A binder must offer a protein surface something better than the water it displaces. Where nonpolar side chains lie among charged groups and exposed backbone, as they do at this site on the bacterial regulator of nucleoside diphosphate kinase, the problem is to bury hydrocarbon without crowding it or stranding polar atoms.

Target sequence: MTTRIIYITRLDKKRLEELVAVAEDFGGDDRKDLKALADELAQAHVVLSKDVPADVVTMHSKVVLHDLDSGEDTTCTLVFPSEADYEEGAISVLAPVGTAILGYSKGDIIEWPVPSGVRRIRIKEILYQPEAAGDYHL

Starting sequence of the 73-residue helical minibinder: SYEAARIFANMRNRMSNLRVEVLKNLGPSPKYDRIFDEYFGKLDKLYEAEKGDPEKLEKKAIVMYDLLEAHFY

Computed backbone of the complex, before any changes:
Amino acid sequence: MTTRIIYITRLDKKRLEELVAVAEDFGGDDRKDLKALADELAQAHVVLSKDVPADVVTMHSKVVLHDLDSGEDTTCTLVFPSEADYEEGAISVLAPVGTAILGYSKGDIIEWPVPSGVRRIRIKEILYQPEAAGDYHL
Amino acid sequence: SYEAARIFANMRNRMSNLRVEVLKNLGPSPKYDRIFDEYFGKLDKLYEAEKGDPEKLEKKAIVMYDLLEAHFY
Repeated sequence: MTTRIIYITRLDKKRLEELVAVAEDFGGDDRKDLKALADELAQAHVVLSKDVPADVVTMHSKVVLHDLDSGEDTTCTLVFPSEADYEEGAISVLAPVGTAILGYSKGDIIEWPVPSGVRRIRIKEILYQPEAAGDYHL
Repeated sequence: SYEAARIFANMRNRMSNLRVEVLKNLGPSPKYDRIFDEYFGKLDKLYEAEKGDPEKLEKKAIVMYDLLEAHFY
């Protein structure tokens, strides 16, 4: 299995590794994407918040995702579990789409297996990235 | 401890409320009943394992709830 190399802030790495470890205990073998995320976090390019590229999806980033199969666009904000609010588009990083997009860049195409085949999404736009806006506490 | 029992009771209430919301918005389904039964069982096991450490219990329970909620979105 090929582990992608992602950018992550030092703050996000610490919080996310603990979170994913707990989630793996509950998700079992049917959430192989959580194990892949754990591996990605272990191998990540760890940077200070001021040094993360502006086109990378970070925690609390607001993004537009384009589904290459349906042609539909979806806007969401990537958040921690306690902040999830699906009616307002705040999607937990532990949801499958959240685990798939973290650390990827604008323009990237992300594919992962699902029971119905392979899902393909492009990161179409990053509408807000905390680090680019100077919001380093998020 | 009283703190751990309170955390457990509060989380059971949150899961029960989510079950009501799912029933209201998505309708009844044996699949949904199986998911909730599984996660109530996971909560029981978590409480027995972590009732001596309320802070750790609460952190893990929030993650468990998030994974449960993600089944419906």

All structures and changes in binding described here came from computation, not from experiment. Each trial made one mutation in the template, meaning the best design up to that point, and was judged against it.

## Trial 1: D66L

D66L underperformed the starting template in silico. In helix 3 of the binder, D66 had rested against target P81 and hydrogen-bonded to target S92. With leucine, no reliable complex was predicted. Leucine cannot make that bond, and its bulk may have been hard to accommodate.

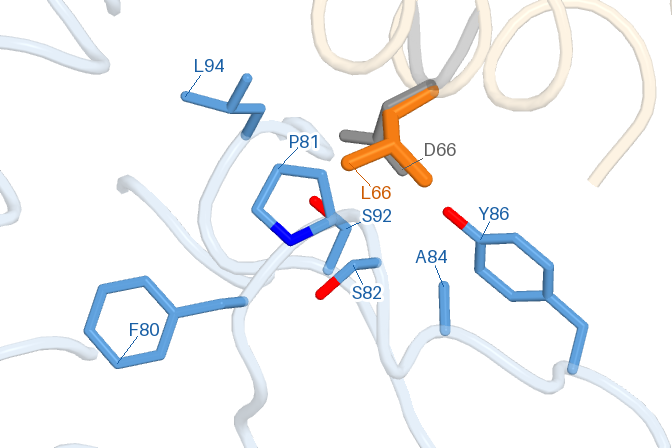
D66L laid onto the template's pose near target P81, S92 and L94, with the old side chain gray, the new one orange and target residues blue. Dashes in these pictures mark polar contacts in a single prediction; the discussion ignores those that don't recur across predictions.

## Trial 2: V63M

V63M was computed to be unfavorable. The valine, in helix 3, had nestled against L19, V22 and A23 of a target helix, whereas the mutant's placement was uncertain. Methionine is also nonpolar, so its greater length and flexibility were the likelier difficulty.

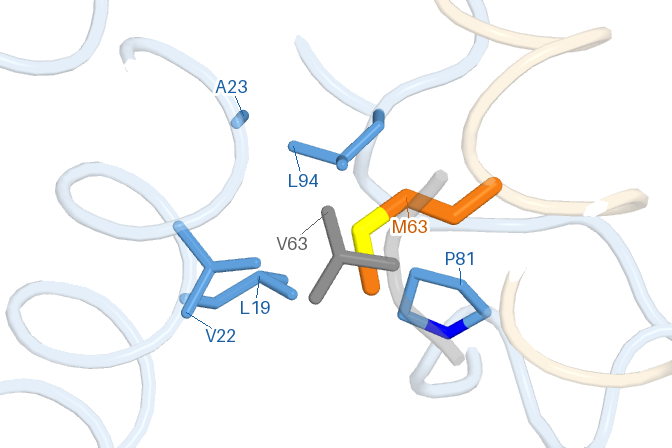
V63M beside target L19, V22 and A23.

## Trial 3: K42A

The helix 2 mutation K42A underperformed in silico. Lysine had lain against target F26 and donated a hydrogen bond to its backbone. The alanine variant had no well-defined binding mode, plausibly because a methyl group was too short to replace either interaction.

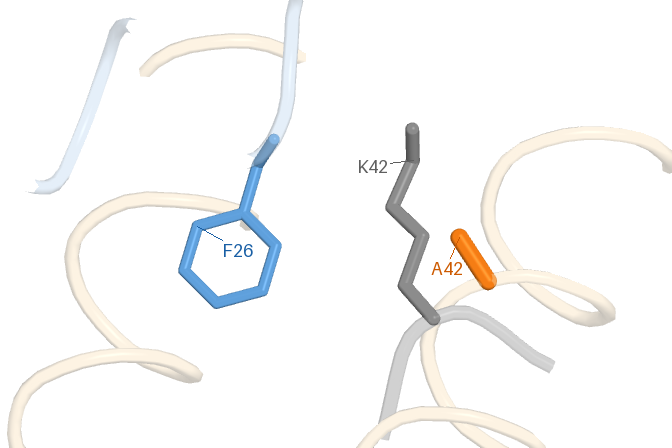
K42A beside target F26.

## Trial 4: D66A

D66A outperformed the template in silico and took its place. Alanine gave up the hydrogen bond to target S92 but kept contact with P81 and added L94. Elsewhere, binder K60 reached target F26, while binder L67 left L94. Read alongside D66L, this suggested a tight space where a small nonpolar group avoided both crowding and the cost of burying a charge.

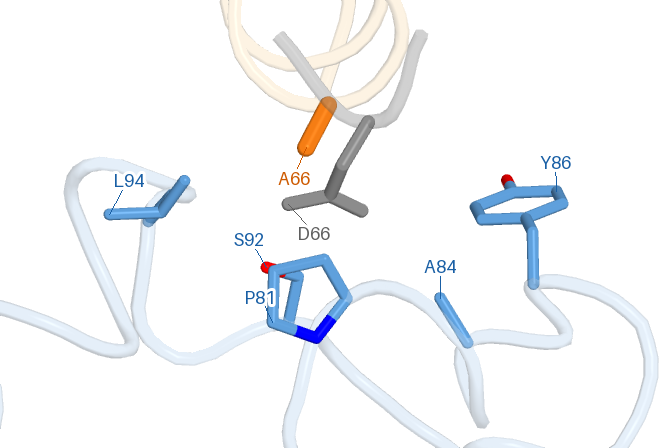
D66A among target P81, S92 and L94.

## Trial 5: L67F

L67F, made in the new template, was computed to be strongly unfavorable. This helix 3 leucine had fitted against target A23 and F26, and the mutant could not be placed with confidence. A rigid aromatic ring may have been too large for the space.

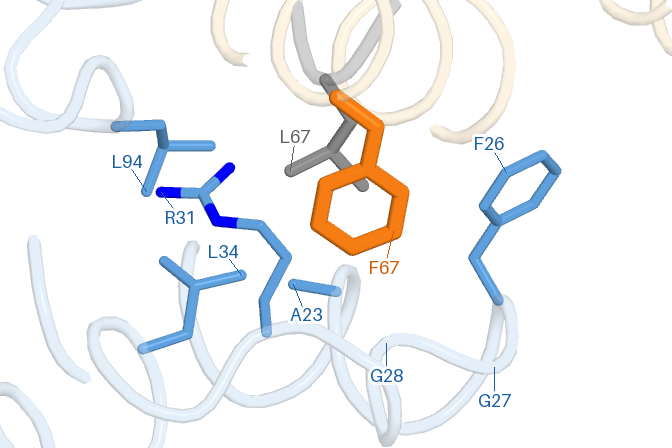
L67F near target A23, F26 and L34.

## Trial 6: A70T

A70T left predicted binding about the same and was not retained. In helix 3, A70 had only grazed target R31, L94, A95 and P96. Threonine hydrogen-bonded to R31 and leaned on A95, while binder K42 and K60 gained packing against target F26 and V22, respectively. However, binder I62 lost target P81 and S82, and binder A66 lost L94, so gains and losses apparently cancelled.

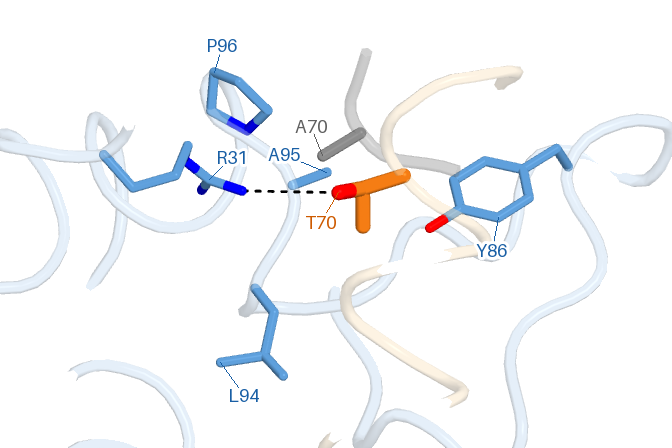
A70T near target R31, A95 and P96.

## Trial 7: K42F

K42F was computed to be roughly neutral, and the template kept its lysine. The ring packed against target F26 in place of the backbone hydrogen bond. Binder Y39 gained hydrogen bonds to the F26 backbone and target R31, and the binder's L67 backbone also bonded to R31, but binder L46 and K60 lost F26. Unlike alanine, both lysine and phenylalanine may have been large enough to engage this part of the target.

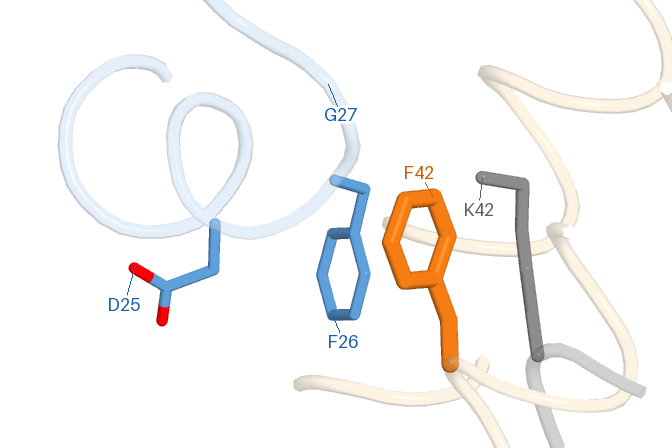
K42F beside target D25, F26 and G27.

## Trial 8: E21Q

E21Q made no appreciable difference in silico and was set aside. This helix 1 glutamate had been near the like-charged target E87 in the starting design, but had no persistent contact in the template. Glutamine merely brushed E87, so there was probably little repulsion to relieve.

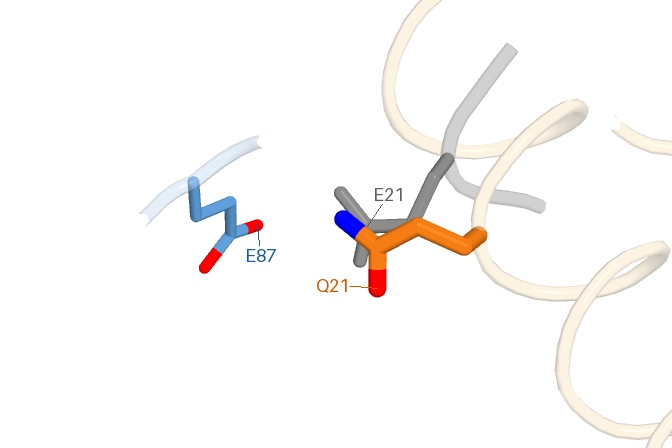
E21Q near target E87.

## Trial 9: L67E

L67E underperformed by a wide margin in silico. Leucine's contacts with target A23 and F26 gave way to an unresolved binding mode. A carboxylate pressed against these nonpolar side chains would presumably shed water without finding a compensating partner.

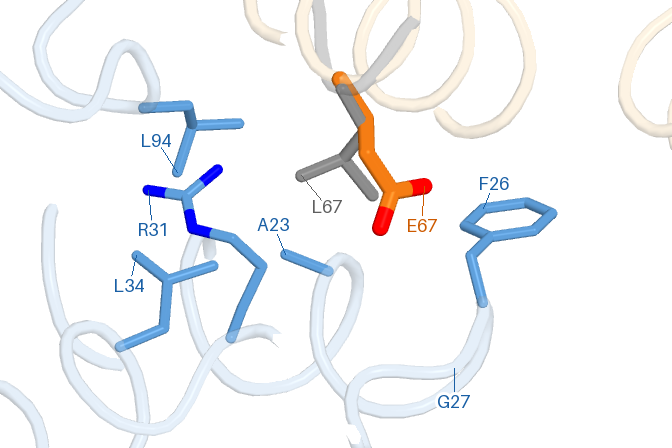
L67E laid onto the template's pose near target A23, F26 and R31.

## Trial 10: A70F

The computed effect of A70F was unfavorable. Phenylalanine settled against target L94, A95 and P96, which alanine had scarcely reached, but binder A66 lost its contacts with target P81 and L94. The ring may have propped the helix away from the surface, gaining local packing at a neighbor's expense.

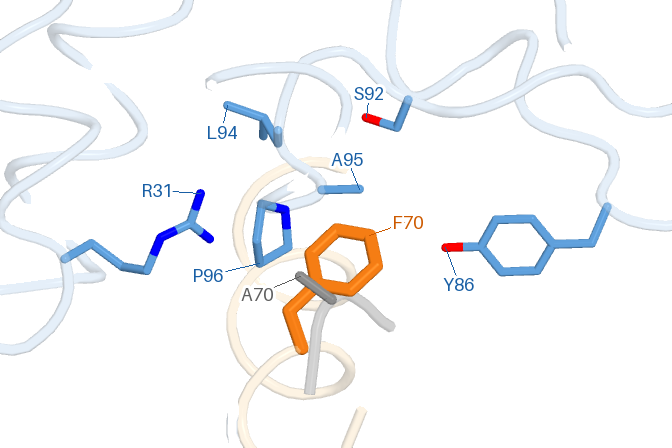
A70F beside target L94, A95 and P96.

## Trial 11: I62E

I62E was computed to be highly unfavorable. From helix 3, isoleucine had covered target P81 and S82; with glutamate, no dependable arrangement emerged. The proline ring offers a nonpolar face, which probably suited a branched hydrocarbon much better than a charge.

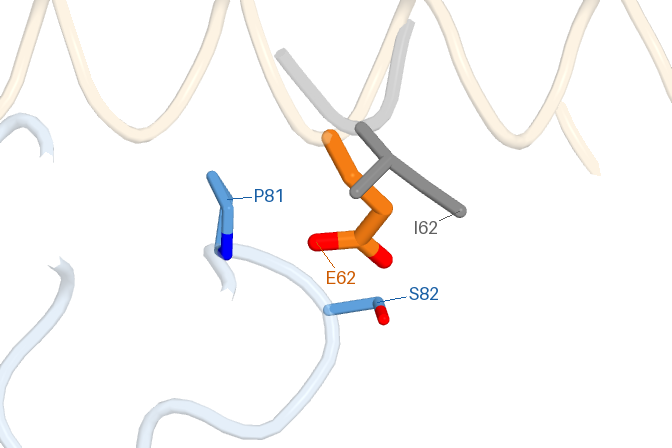
I62E beside target P81 and S82.

## Trial 12: V63R

With V63R, the binder greatly underperformed in silico. Valine had met target L19, V22 and A23, but the arginine variant found no convincing position. Arginine combines length with charge, which may explain why it was tolerated even less than methionine on this nonpolar patch.

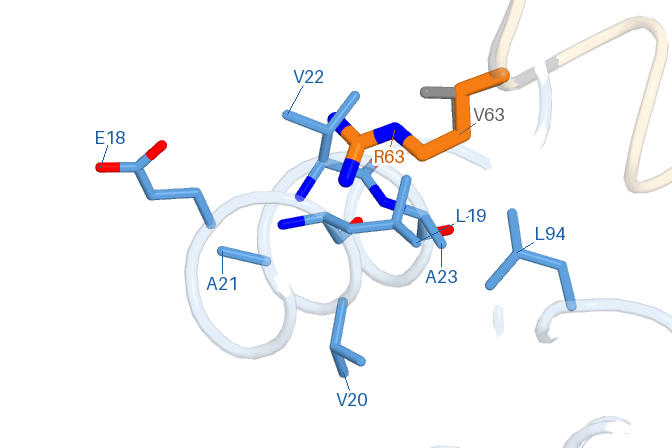
V63R laid onto the template's pose near target L19, V22 and A23.

## Trial 13: L67N

L67N underperformed severely in silico. The packing of leucine against target A23 and F26 was replaced by an uncertain complex. Because asparagine is neutral and no larger than leucine, the result pointed to a need for nonpolar surface here, in addition to the shape requirement suggested by L67F.

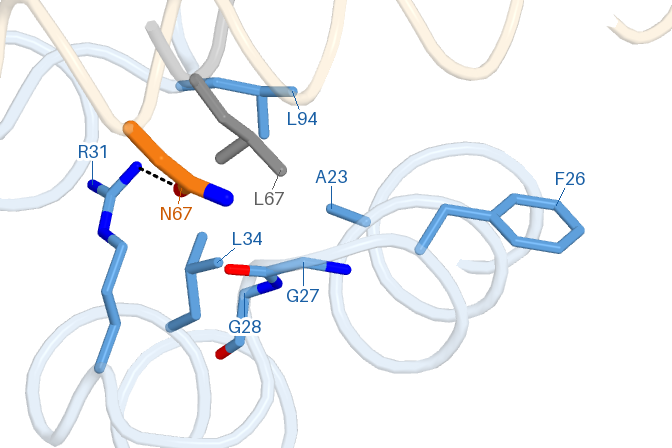
L67N near target A23, F26 and G27.

## Trial 14: M64L

M64L was computed to be favorable and joined D66A in the template. Both side chains contacted target F26 from helix 3, but with leucine present, binder V63 also reached F26 and binder K60 gained target V22. The less flexible, branched side chain may have seated this stretch more snugly against the target helix.

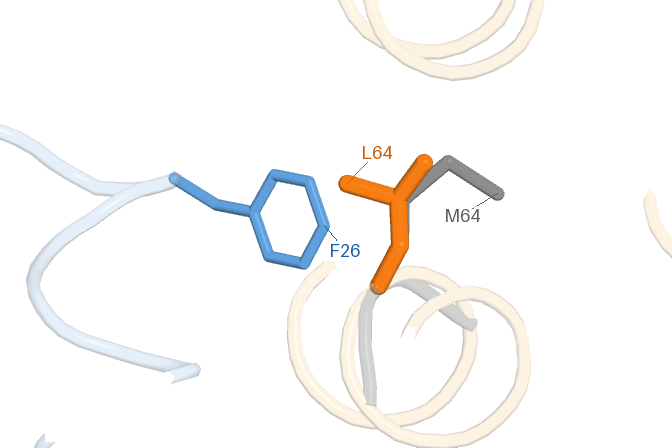
M64L beside target F26.

## Trial 15: E69F

E69F underperformed the updated template in silico. Glutamate and phenylalanine both lay against target Y86 from helix 3, but in the mutant, binder K60 lost target V22 and binder L67 lost target F26. Pairing the aromatic rings seemed to disturb more valuable packing elsewhere.

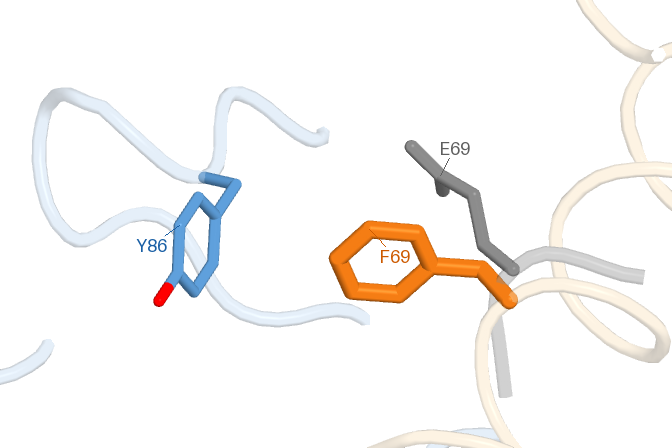
E69F beside target Y86.

## Trial 16: Y73Q

Y73Q, at the binder's C-terminus, outperformed the template in silico and was carried forward. Tyrosine had rested on target Y86, whereas glutamine only skimmed target A95 and P96, and binder E69 also lost Y86. The contacts did not explain the gain, although they suggested that packing against Y86 was dispensable.

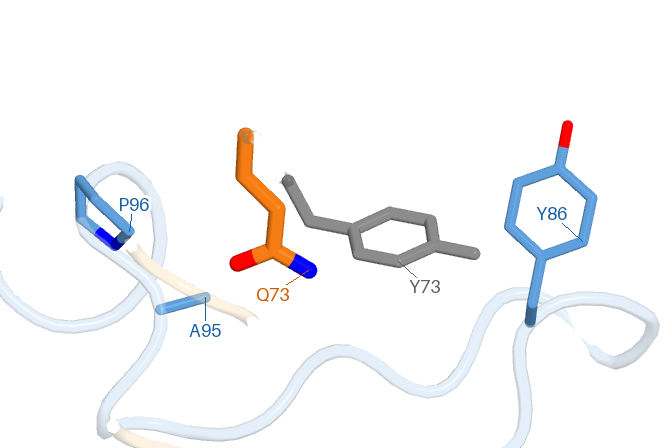
Y73Q near target Y86, A95 and P96.

## Trial 17: Y2F

Y2F was computed to be unfavorable. Neither residue made lasting contact with the target from this helix 1 position, so the interface offered no explanation. The missing hydroxyl might have mattered within the binder itself.

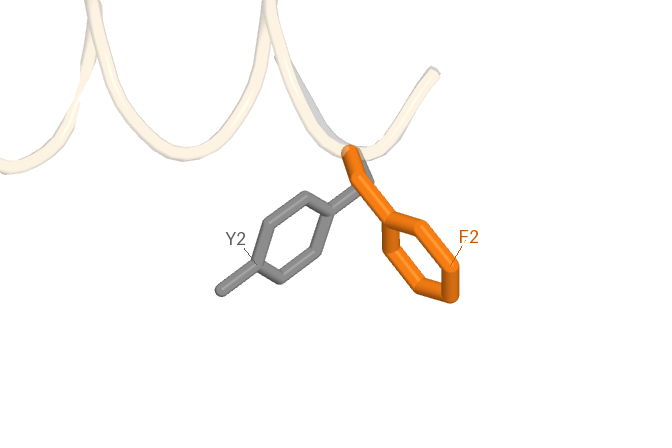
Y2F, with no target residue close enough to be drawn.

## Trial 18: A66G

A66G underperformed dramatically in silico. Alanine had packed against target P81 and L94, which glycine hardly touched. Binder L67 gained L94, but binder V63 lost target F26. Removing the methyl group probably left a gap and loosened the helix, making glycine too small where leucine had seemed too large.

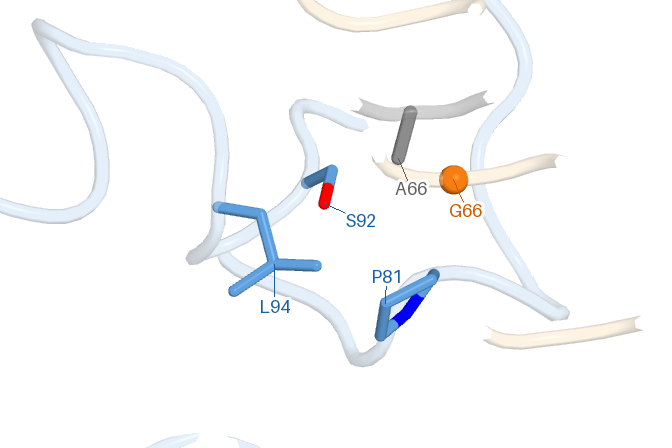
A66G among target P81, S92 and L94.

## What the target wants from a binder

The best design overall was D66A+M64L+Y73Q, which far outperformed the starting design in silico and had a confidently predicted interface.

Final sequence: SYEAARIFANMRNRMSNLRVEVLKNLGPSPKYDRIFDEYFGKLDKLYEAEKGDPEKLEKKAIVLYALLEAHFQ

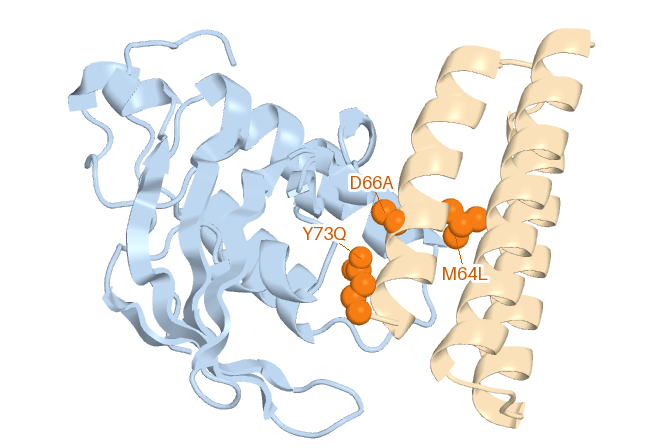
The final complex, with the target pale blue, the binder pale orange and the side chains of D66A+M64L+Y73Q as orange spheres.

Helix 3 carried most of the modelled interface. Binder V63, L64 and L67, with L46 from helix 2, gathered around target F26. V63 and L67 also met target A23, and K60 and V63 met target V22. Alongside them, binder I62 covered target P81 and S82, binder A66 lay against target P81 and L94, and binder A70 touched target P96.

The predictions favor branched aliphatic side chains at binder positions 62, 63, 64 and 67, alanine at 66, and a small residue such as alanine or threonine at 70. They accept lysine or phenylalanine at 42, and prefer glutamine to tyrosine at 73 and tyrosine to phenylalanine at 2. They disfavor the charges tried at 62, 63 and 67, a polar amide at 67, added bulk at 63, 66 and 67, phenylalanine at 69 or 70, and trimming 42 to alanine or 66 to glycine. Above all, they favor nonpolar side chains sized to their spaces, so that one contact is not gained at the cost of its neighbors.